# Minibinder variants against a HesA/MoeB/ThiF family protein

The target was a HesA/MoeB/ThiF family protein from Bacteroidota.

Target sequence: MWSEKKSERYQRQIILPNFGTEGQKKLLDSKVLVIGVGGLGSVSSLYLTAAGVGTIGLVEKDTVALHNLQRQVLYREDEIGQSKLELAVRSLRRLNSDVTLVPYPCFLTSENAREIIAGYDLVLDCTDNYATRYLINDTCVALGKPFIYASIGDTQGQLAVFNYKPPCSHYRLLYPNEKELVALGNTHKGVLGVLPSVMASLQVNEAVKIITGCGKVLKDILFTIDLSTLETHQFRLPVAPQKQS

Starting binder: MTKLEKRQAIKLIKVLARFFDYEYGEIAEKFDESISDDEILEFARKVNEEQGQLPEAPYNFELVE

Co-folded model of the target and the binder:
């Protein structure tokens, strides 16, 4: 079960106050789903793997394009046109053999979301479209699974932990106007290439805190950052009144 | 709105409007506490009706810091 090799690999986490081998064992026993392996998901999957999250699900369908390489750091120039998911699994397996990687070469849809999400302890929302964000929210709320939302644009990022320990907030309390937002689609602003890595690193940090119980989870708070100024804000989110029959 | 609620609403609207739409962001950037409650709420209503980019009740988002 526990080995000298595991002790050496995770030493720097294990010696953290209140973390210990107990915290590391919780990571090794945990199951995290990453939805999308693009800007956010490239970095989040790297650091979940390095930290020793025992099972990592990866949902991705696309192939590598040149314009991805400004921010999607799992992929290389000589890999253009190849499956992102296949490349991610290959790269991450070489990083840490303790981790079980479960590939889902698909888009997340209403047909498959419940089955996929049900197998995991928590979800990282690494998507880039509003329709999928609402699907993740609704599926996680229905299944009682926490999920970690992030979004990026220009130099600005948003982060929140949703559906964590009722009573709690969810995405529809932040952005209730689904039809309008989905109809607009992604009005692509540029993105500073490092911004996804910052927001994904913060997503992984919340995941580690949820799994280990170490630190204070960003429960029901919208965190915002603008990298151009390093200004940050925290807004307390409203929580859902429970009127379910 | 109370004075605190108005300050919180202005801050949230500035942050979110700039995140989604540069044009609305530029309009919101000019807001300060001298703007009337009706103007703030009408702006939020119009943005949401047209684009869905703000929460329904921005004054309910307590500024933590």
């Amino acid at each position: 079960m526990w080995s000298e090799k595991k002790s050496e690999r995770y030493q720097r986490q294990i010696i953290l106050p209140n973390f210990g081998t107990e915290g590391q064992k919780k990571l090794l026993d945990s199951k995290v789903l990453v939805i999308g392996v693009g800007g956010l998901g490239s970095v989040s999957s790297l650091y979940l793997t390095a930290a020793g999250v025992g099972t990592i699900g990866l949902v991705e369908k696309d192939t590598v394009a040149l314009h991805n390489l400004q921010r999607q750091v799992l992929y290389r120039e000589d890999e253009i046109g190849q499956s992102k998911l296949e490349l991610a699994v290959r790269s991450l397996r070489r990083l840490n053999s303790d981790v079980t990687l479960v590939p889902y070469p698909c888009f997340l849809t209403s047909e498959n979301a419940r089955e996929i999400i049900a197998g995991y302890d928590l979800v990282l929302d690494c998507t880039d479209n509003y329709a999928t964000r609402y699907l993740i929210n609704d599926t996680c709320v229905a299944l009682g699974k926490p999920f970690i939302y992030a979004s990026i644009g220009d130099t600005q990022g948003q982060l929140a932990v949703f559906n964590y320990k009722p009573p709690c907030s969810h995405y529809r309390l932040l952005y209730p106007n689904e039809k309008e937002l989905v109809a607009l689609g992604n009005t692509h602003k540029g993105v500073l290439g490092v911004l996804p890595s910052v927001m994904a690193s913060l997503q992984v940090n919340e995941a580690v805190k949820i799994i280990t119980g170490c630190g204070k989870v960003l429960k029901d708070i919208l965190f915002t950052i603008d990298l151009s100024t390093l200004e940050t804000h925290q807004f307390r989110l409203p929580v859902a009144p429970q009127k379910q029959s | 709105m109370t004075k605190l609620e108005k300050r919180q609403a202005i801050k949230l609207i500035k942050v979110l409007a700039r995140f989604f739409d540069y044009e609305y962001g530029e309009i919101a950037e000019k807001f300060d506490e001298s703007i009337s409650d009706d103007e703030i709420l009408e702006f939020a209503r119009k943005v949401n009706e047209e684009q869905g980019q703000l929460p329904e009740a921005p004054y309910n988002f307590e500024l933590v810091e």

All structures were predicted, and every binding outcome was inferred from them rather than measured.

## The loop after helix 3

The first mutant changed Q to S at position 53 of the starting binder, the initial template. This loop glutamine had only grazed the target's Y175, L181 and L184. Computed binding went up sharply, and the mutant became the template. Serine made little contact itself, but the binder's N48 now met target N177, and its Q51 formed a backbone hydrogen bond with target L181. The smaller side chain probably let the end of helix 3 settle closer.

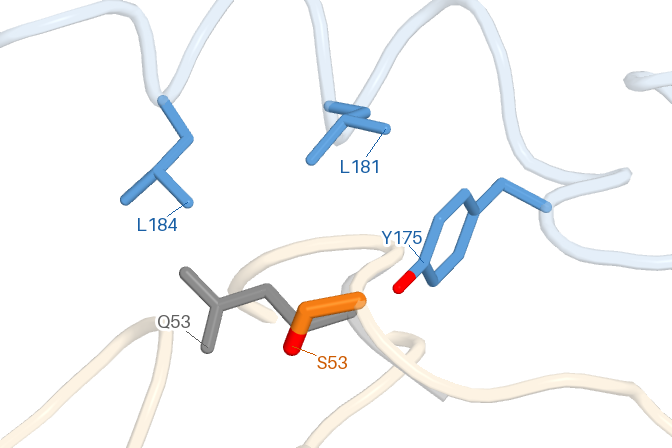
Q to S at position 53, with the old side chain in gray, the new one in orange, and target Y175, L181 and L184 in blue. In every panel, a dashed line is a polar contact in that particular model; only those that persist from model to model count as bonds in the text.

## Helix 1 and the target's strands

The next mutant combined R to N at position 18 with F to L at position 19. In helix 1, R18 had rested against target Q156, while F19 lay across the target's strand residues S151, I152, Q156 and Q158. Computed binding fell steeply, so the template was kept. N18 hardly reached target Q156, and L19 lost target S151 and I152. Both replacements may have been too short, though their effects could not be separated.

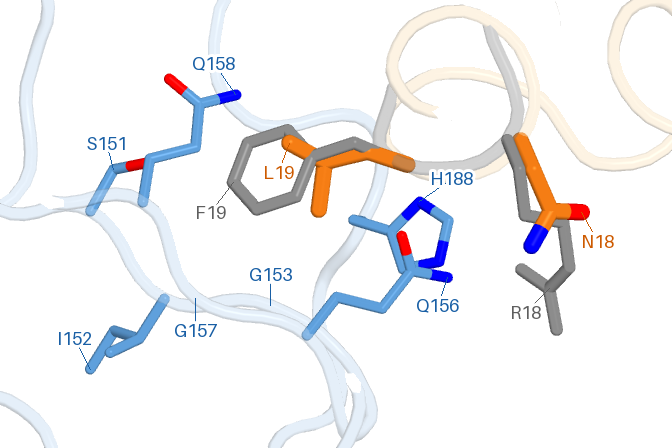
R to N at position 18 and F to L at position 19, near target S151, I152, Q156 and Q158.

L to Y at position 12 replaced a helix 1 leucine that leaned on target F235. The result was a large drop in computed binding. Tyrosine still met F235, but the binder's N48, Q51 and F61 lost their respective contacts with target N177, L181 and L174. The bulky ring may have displaced other parts of the binder.

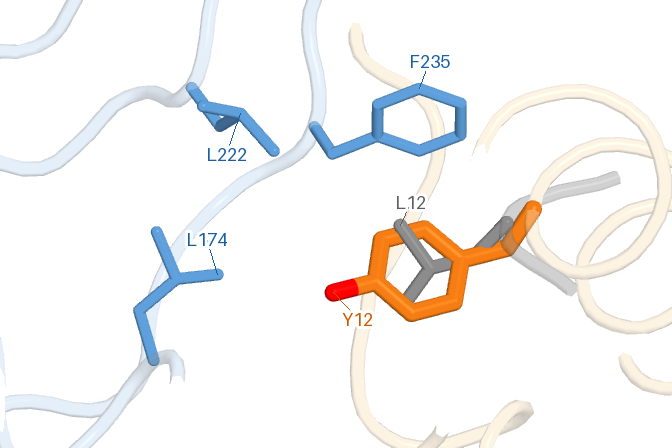
L to Y at position 12, with target L174, L222 and F235.

R to K at position 18 exchanged one positive side chain for another beside target Q156. Computed binding stayed about level, and the edit was not adopted. Lysine kept that contact and showed a salt bridge with target D226 and a backbone hydrogen bond to target K189. These additions brought no evident advantage, suggesting that either basic residue served here.

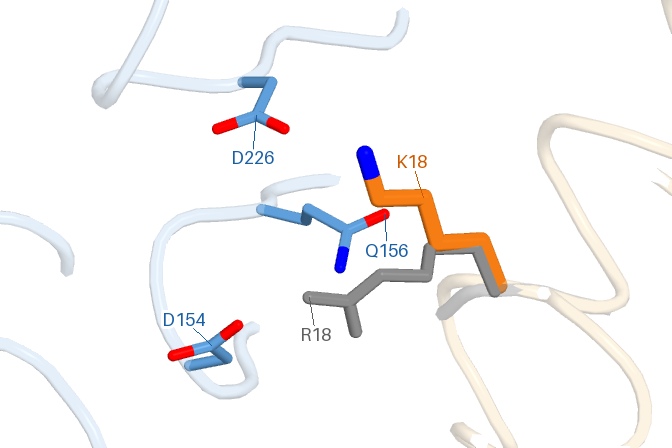
R to K at position 18, with target D154, Q156 and D226.

## Helix 3 and the C-terminal loop

L to P at position 54 came together with E to D at position 56. In the binder's loop, L54 had skimmed the target from L174 to N177, and E56 had lain against target P176. Computed binding went down heavily. The mutant could not be placed reliably on the target, so its contacts were unknown. Proline restricts the backbone and aspartate shortens the side chain, and either might have disturbed the loop.

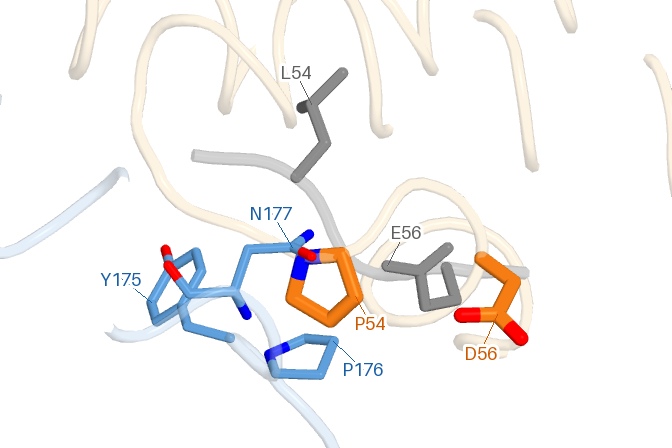
L to P at position 54 and E to D at position 56, overlaid on the template's pose beside target Y175, P176 and N177.

Another mutant paired E to H at position 49 with S to F at position 53. E49, in helix 3, had brushed target E180, and S53 had lightly touched target Y175 and L181. Computed binding went down. F53 reached target L184 and binder N48 gained a backbone hydrogen bond to target N177, but binder Q51 lost its bond to target L181, and binder F61 left target F235. This fitted a preference for a small residue at 53, although the histidine could also have contributed.

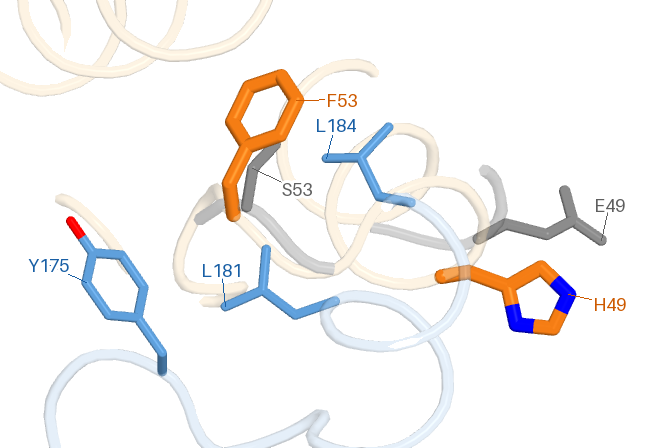
E to H at position 49 and S to F at position 53, with target Y175, L181 and L184.

N to K at position 60 altered a loop residue in marginal contact with target R236. There was no appreciable change in computed binding, and the template stood. Lysine remained just as peripheral, which probably explained the tolerance, although binder N48 lost its contact with target N177.

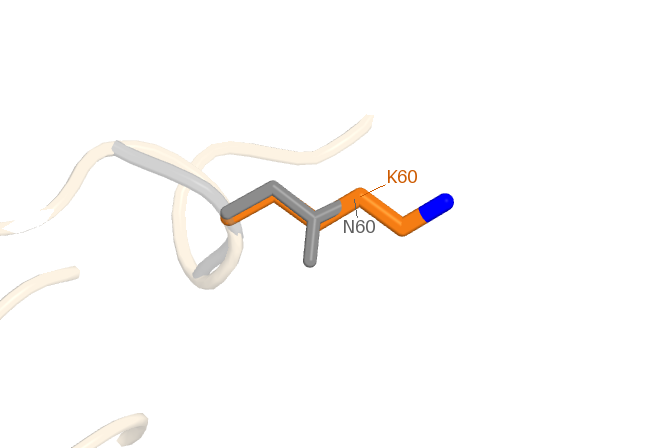
N to K at position 60, with no target residue near enough to be drawn.

At the binder's C-terminus, E to L at position 65 replaced a glutamate that grazed target H233 and Q234. Computed binding held roughly steady, and the edit was set aside. Leucine found no lasting partner, so the extra hydrophobic surface apparently went unused.

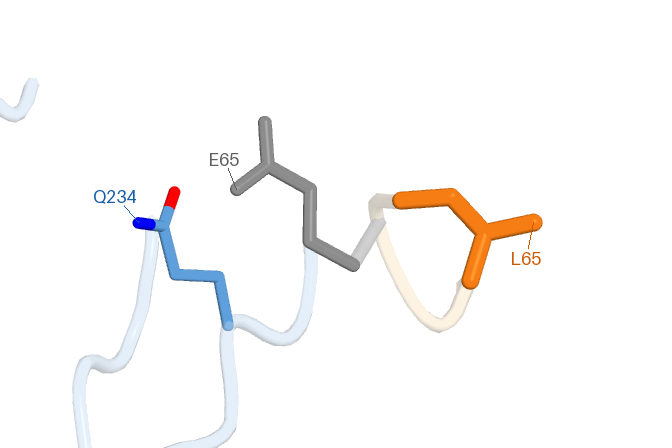
E to L at position 65, with target Q234.

V to I at position 64 enlarged a loop residue that lay against target Q234 and R236, its backbone hydrogen-bonded to that of Q234. Computed binding went up, making this mutant the template. Isoleucine preserved those interactions and also reached target I221, while binder N48 slipped off target N177. The added carbon likely extended hydrophobic contact while keeping the branched shape that suits strand-like backbone pairing.

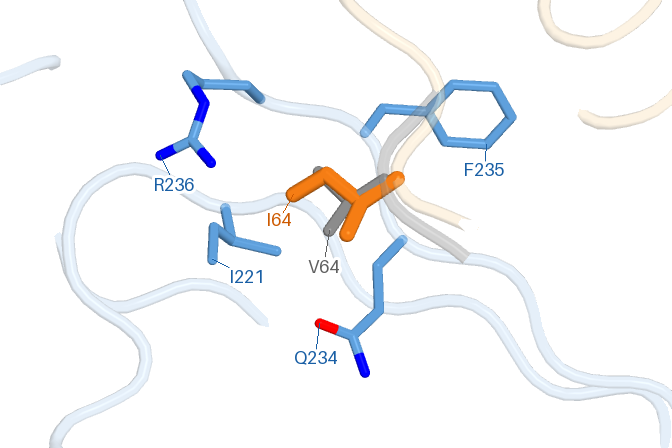
V to I at position 64, with target I221, Q234, F235 and R236.

## Helix 1 and the turn after helix 3

F to T at position 19 put a small polar residue in place of the ring covering target S151, I152, Q156 and Q158. Computed binding dropped far below the template's. Threonine hydrogen-bonded to Q156 but gave up the rest of that patch. Polar bonds were apparently a poor substitute for broad aromatic contact.

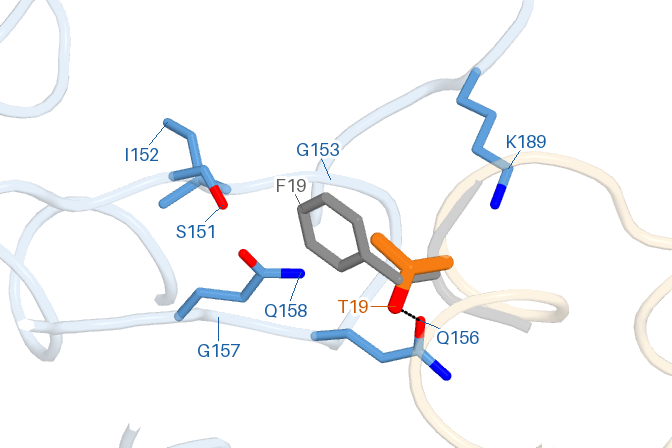
F to T at position 19, near target S151, I152, Q156 and Q158.

With L to F at position 12, the leucine against target F235 became a ring without tyrosine's hydroxyl. This sent computed binding down. F12 kept the contact, and the binder's V15, F19 and L63 gained contacts with target F235, G157 and H233, respectively. However, binder F61 lost target F235, and binder R18 lost the salt bridge to target D226 that it made in this template. Together with the tyrosine result, this suggested that a ring at 12 crowded its neighbors.

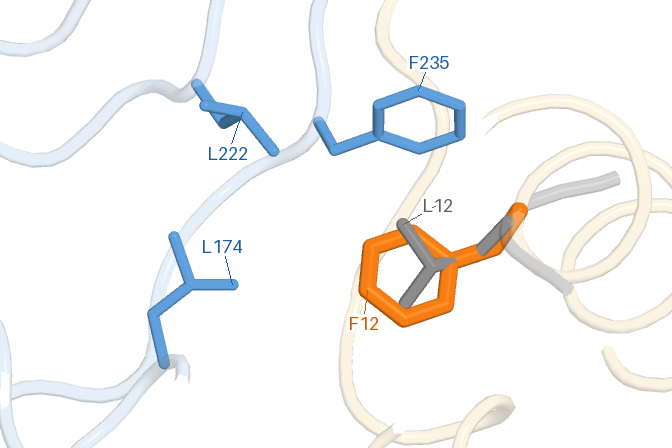
L to F at position 12, with target L174, L222 and F235.

G to E at position 52 added a side chain just after helix 3, where glycine had made glancing contact with target Y175, N177, E180 and L181. A steep fall in computed binding followed, and the prediction gave no dependable placement for the binder. The turn may have needed glycine's flexibility or small size, or target E180 may have repelled the new negative charge.

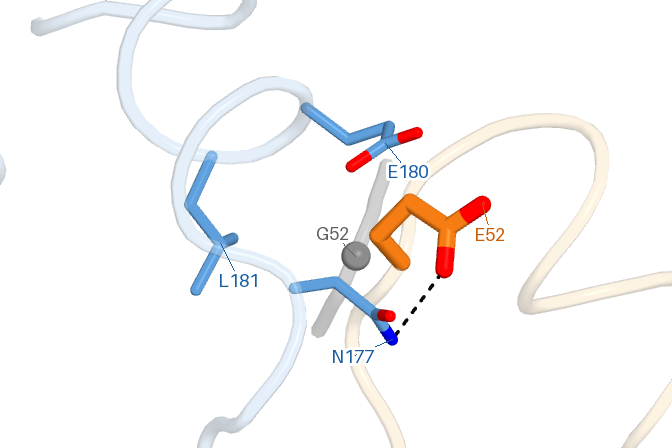
G to E at position 52, with target N177, E180 and L181.

V to H at position 15 changed a helix 1 valine seated against target T224 and H233. Computed binding went down by a wide margin. Histidine touched target Q156, Q158 and T224 and hydrogen-bonded to Q158, but no longer met H233. Binder R18 also gained a salt bridge with target D154, and binder L63 reached target H233. The contacts alone did not explain so large a loss; burying a bigger, polar ring may have been costly.

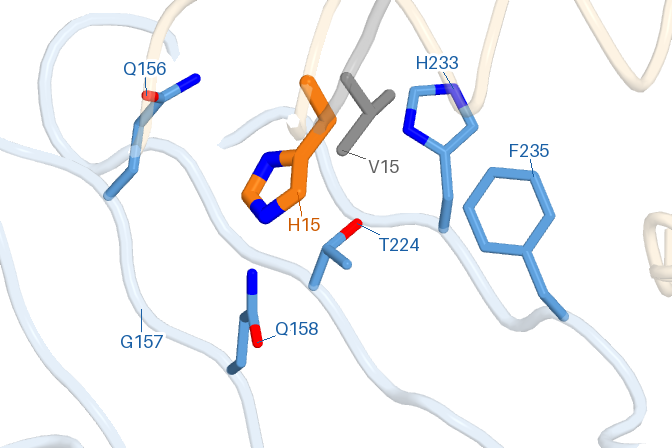
V to H at position 15, near target Q156, Q158, T224 and H233.

K to T at position 11 was combined with F to L at position 19. K11 had lain along target H233 and F235, and F19 across target S151, I152, Q156 and Q158. Computed binding declined. Threonine retained lysine's partners, whereas leucine again lost S151 and I152. That pointed toward the missing ring, though neither edit was tested alone.

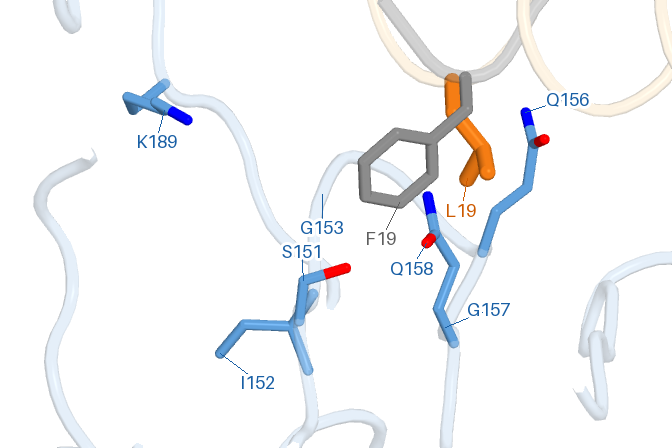
F to L at position 19, near target S151, I152, Q156 and Q158.

Also in helix 1, Q to S at position 8 accompanied R to K at position 18. Q8 had made no consistent target contact, while R18 touched target Q156, with a backbone hydrogen bond, and formed a salt bridge with target D226. Computed binding rose, and both edits passed into the template. S8 just brushed target F235, K18 kept the Q156 contact and the salt bridge, and binder F61 lost target F235. Lysine alone had been neutral in an earlier template, hinting at a role for serine or the combination, but the contacts offered no clear reason.

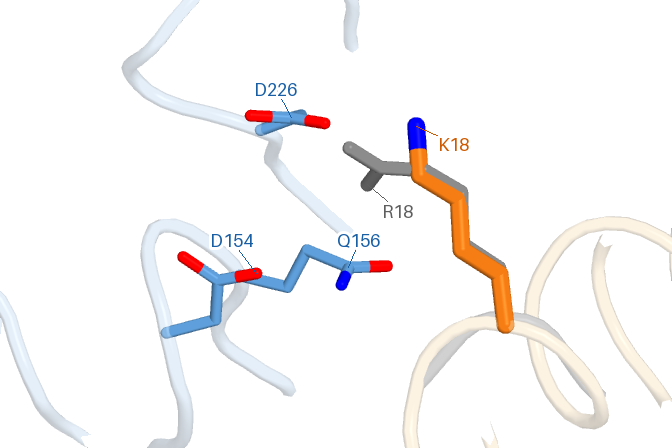
R to K at position 18, with target D154, Q156 and D226.

F to W at position 19 enlarged the ring on target S151, I152, Q156 and Q158, at a residue that also made a backbone hydrogen bond to target K189. Computed binding went down. Tryptophan kept S151 and Q156, lost I152 and Q158, and touched target H188, which took over the backbone bond. Binder L16 gained target Y175, but hydrogen bonds from the binder's Y22 and Q51 to the target's D154 and L181 disappeared. With leucine and threonine, this suggested a site sized for phenylalanine.

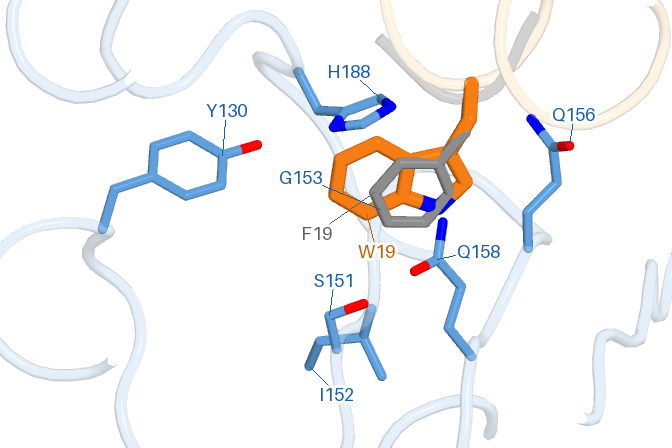
F to W at position 19, near target S151, I152, Q156, Q158 and H188.

## The C-terminal loop and the face of helix 3

F to W at position 61 changed a loop residue nestled among target L174, L237 and P238. Computed binding fell sharply. Tryptophan kept those partners and added target L222 and F235, so the contacts did not account for the result. Fitting the larger ring may have strained the loop.

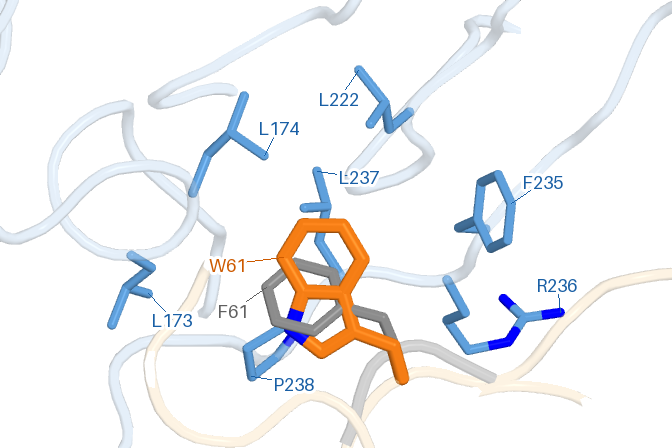
F to W at position 61, near target L174, L222, F235, L237 and P238.

N to T at position 48 was paired with E to H at position 62. N48 had rested on target N177, and E62 had held target R236 through both backbone pairing and a salt bridge. Computed binding moved down, leaving the template in place. T48 only skimmed target N177 and E180, and H62 kept the backbone bond without the salt bridge, although binder F20 gained target L184. The lost charge pair, the looser helix contact or both could have been responsible.

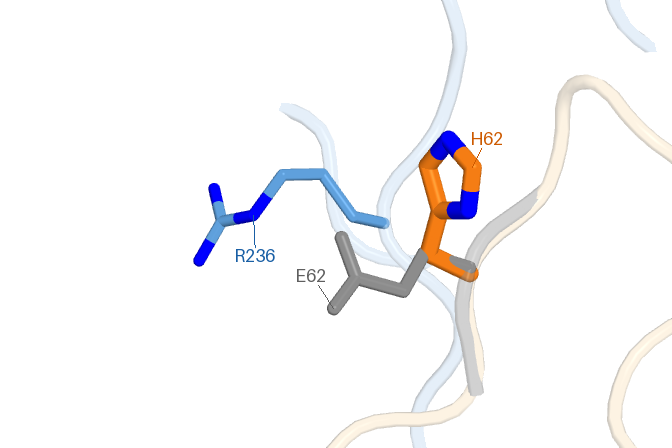
E to H at position 62, with target R236.

## The whole interface

The best design carried Q to S at position 8, R to K at position 18, Q to S at position 53 and V to I at position 64. Its computed binding was far above the starting binder's, and its interface was predicted with confidence.

Final binder: MTKLEKRSAIKLIKVLAKFFDYEYGEIAEKFDESISDDEILEFARKVNEEQGSLPEAPYNFELIE

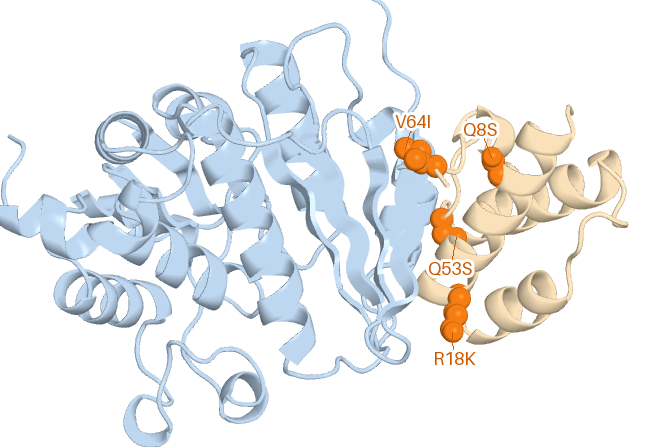
The final complex, with the target in pale blue, the binder in pale orange and side chains that differ from the start as orange spheres.

Along the binder's helix 1, the predictions favored closely sized hydrophobic side chains: leucine at 12 against target F235, valine at 15 against target T224, and phenylalanine at 19 across target S151, I152, Q156 and Q158. A basic residue at 18 suited target D226, and the best design paired lysine there with serine at 8. Binder F20 and Y22, never varied, added contacts around target Y175 and D154.

After helix 3, the predictions favored glycine at 52 and a small residue at 53, with binder Q51 bonded to the backbone of target L181. In the tail, they favored phenylalanine at 61, glutamate at 62 opposite target R236, and isoleucine at 64 reaching target I221, while positions 60 and 65 tolerated the edits tried. They disfavored rings at 12, histidine at 15, tryptophan at 19 or 61, smaller residues at 19, and the combination of proline at 54 with aspartate at 56. Extra contacts alone were no assurance of higher computed binding.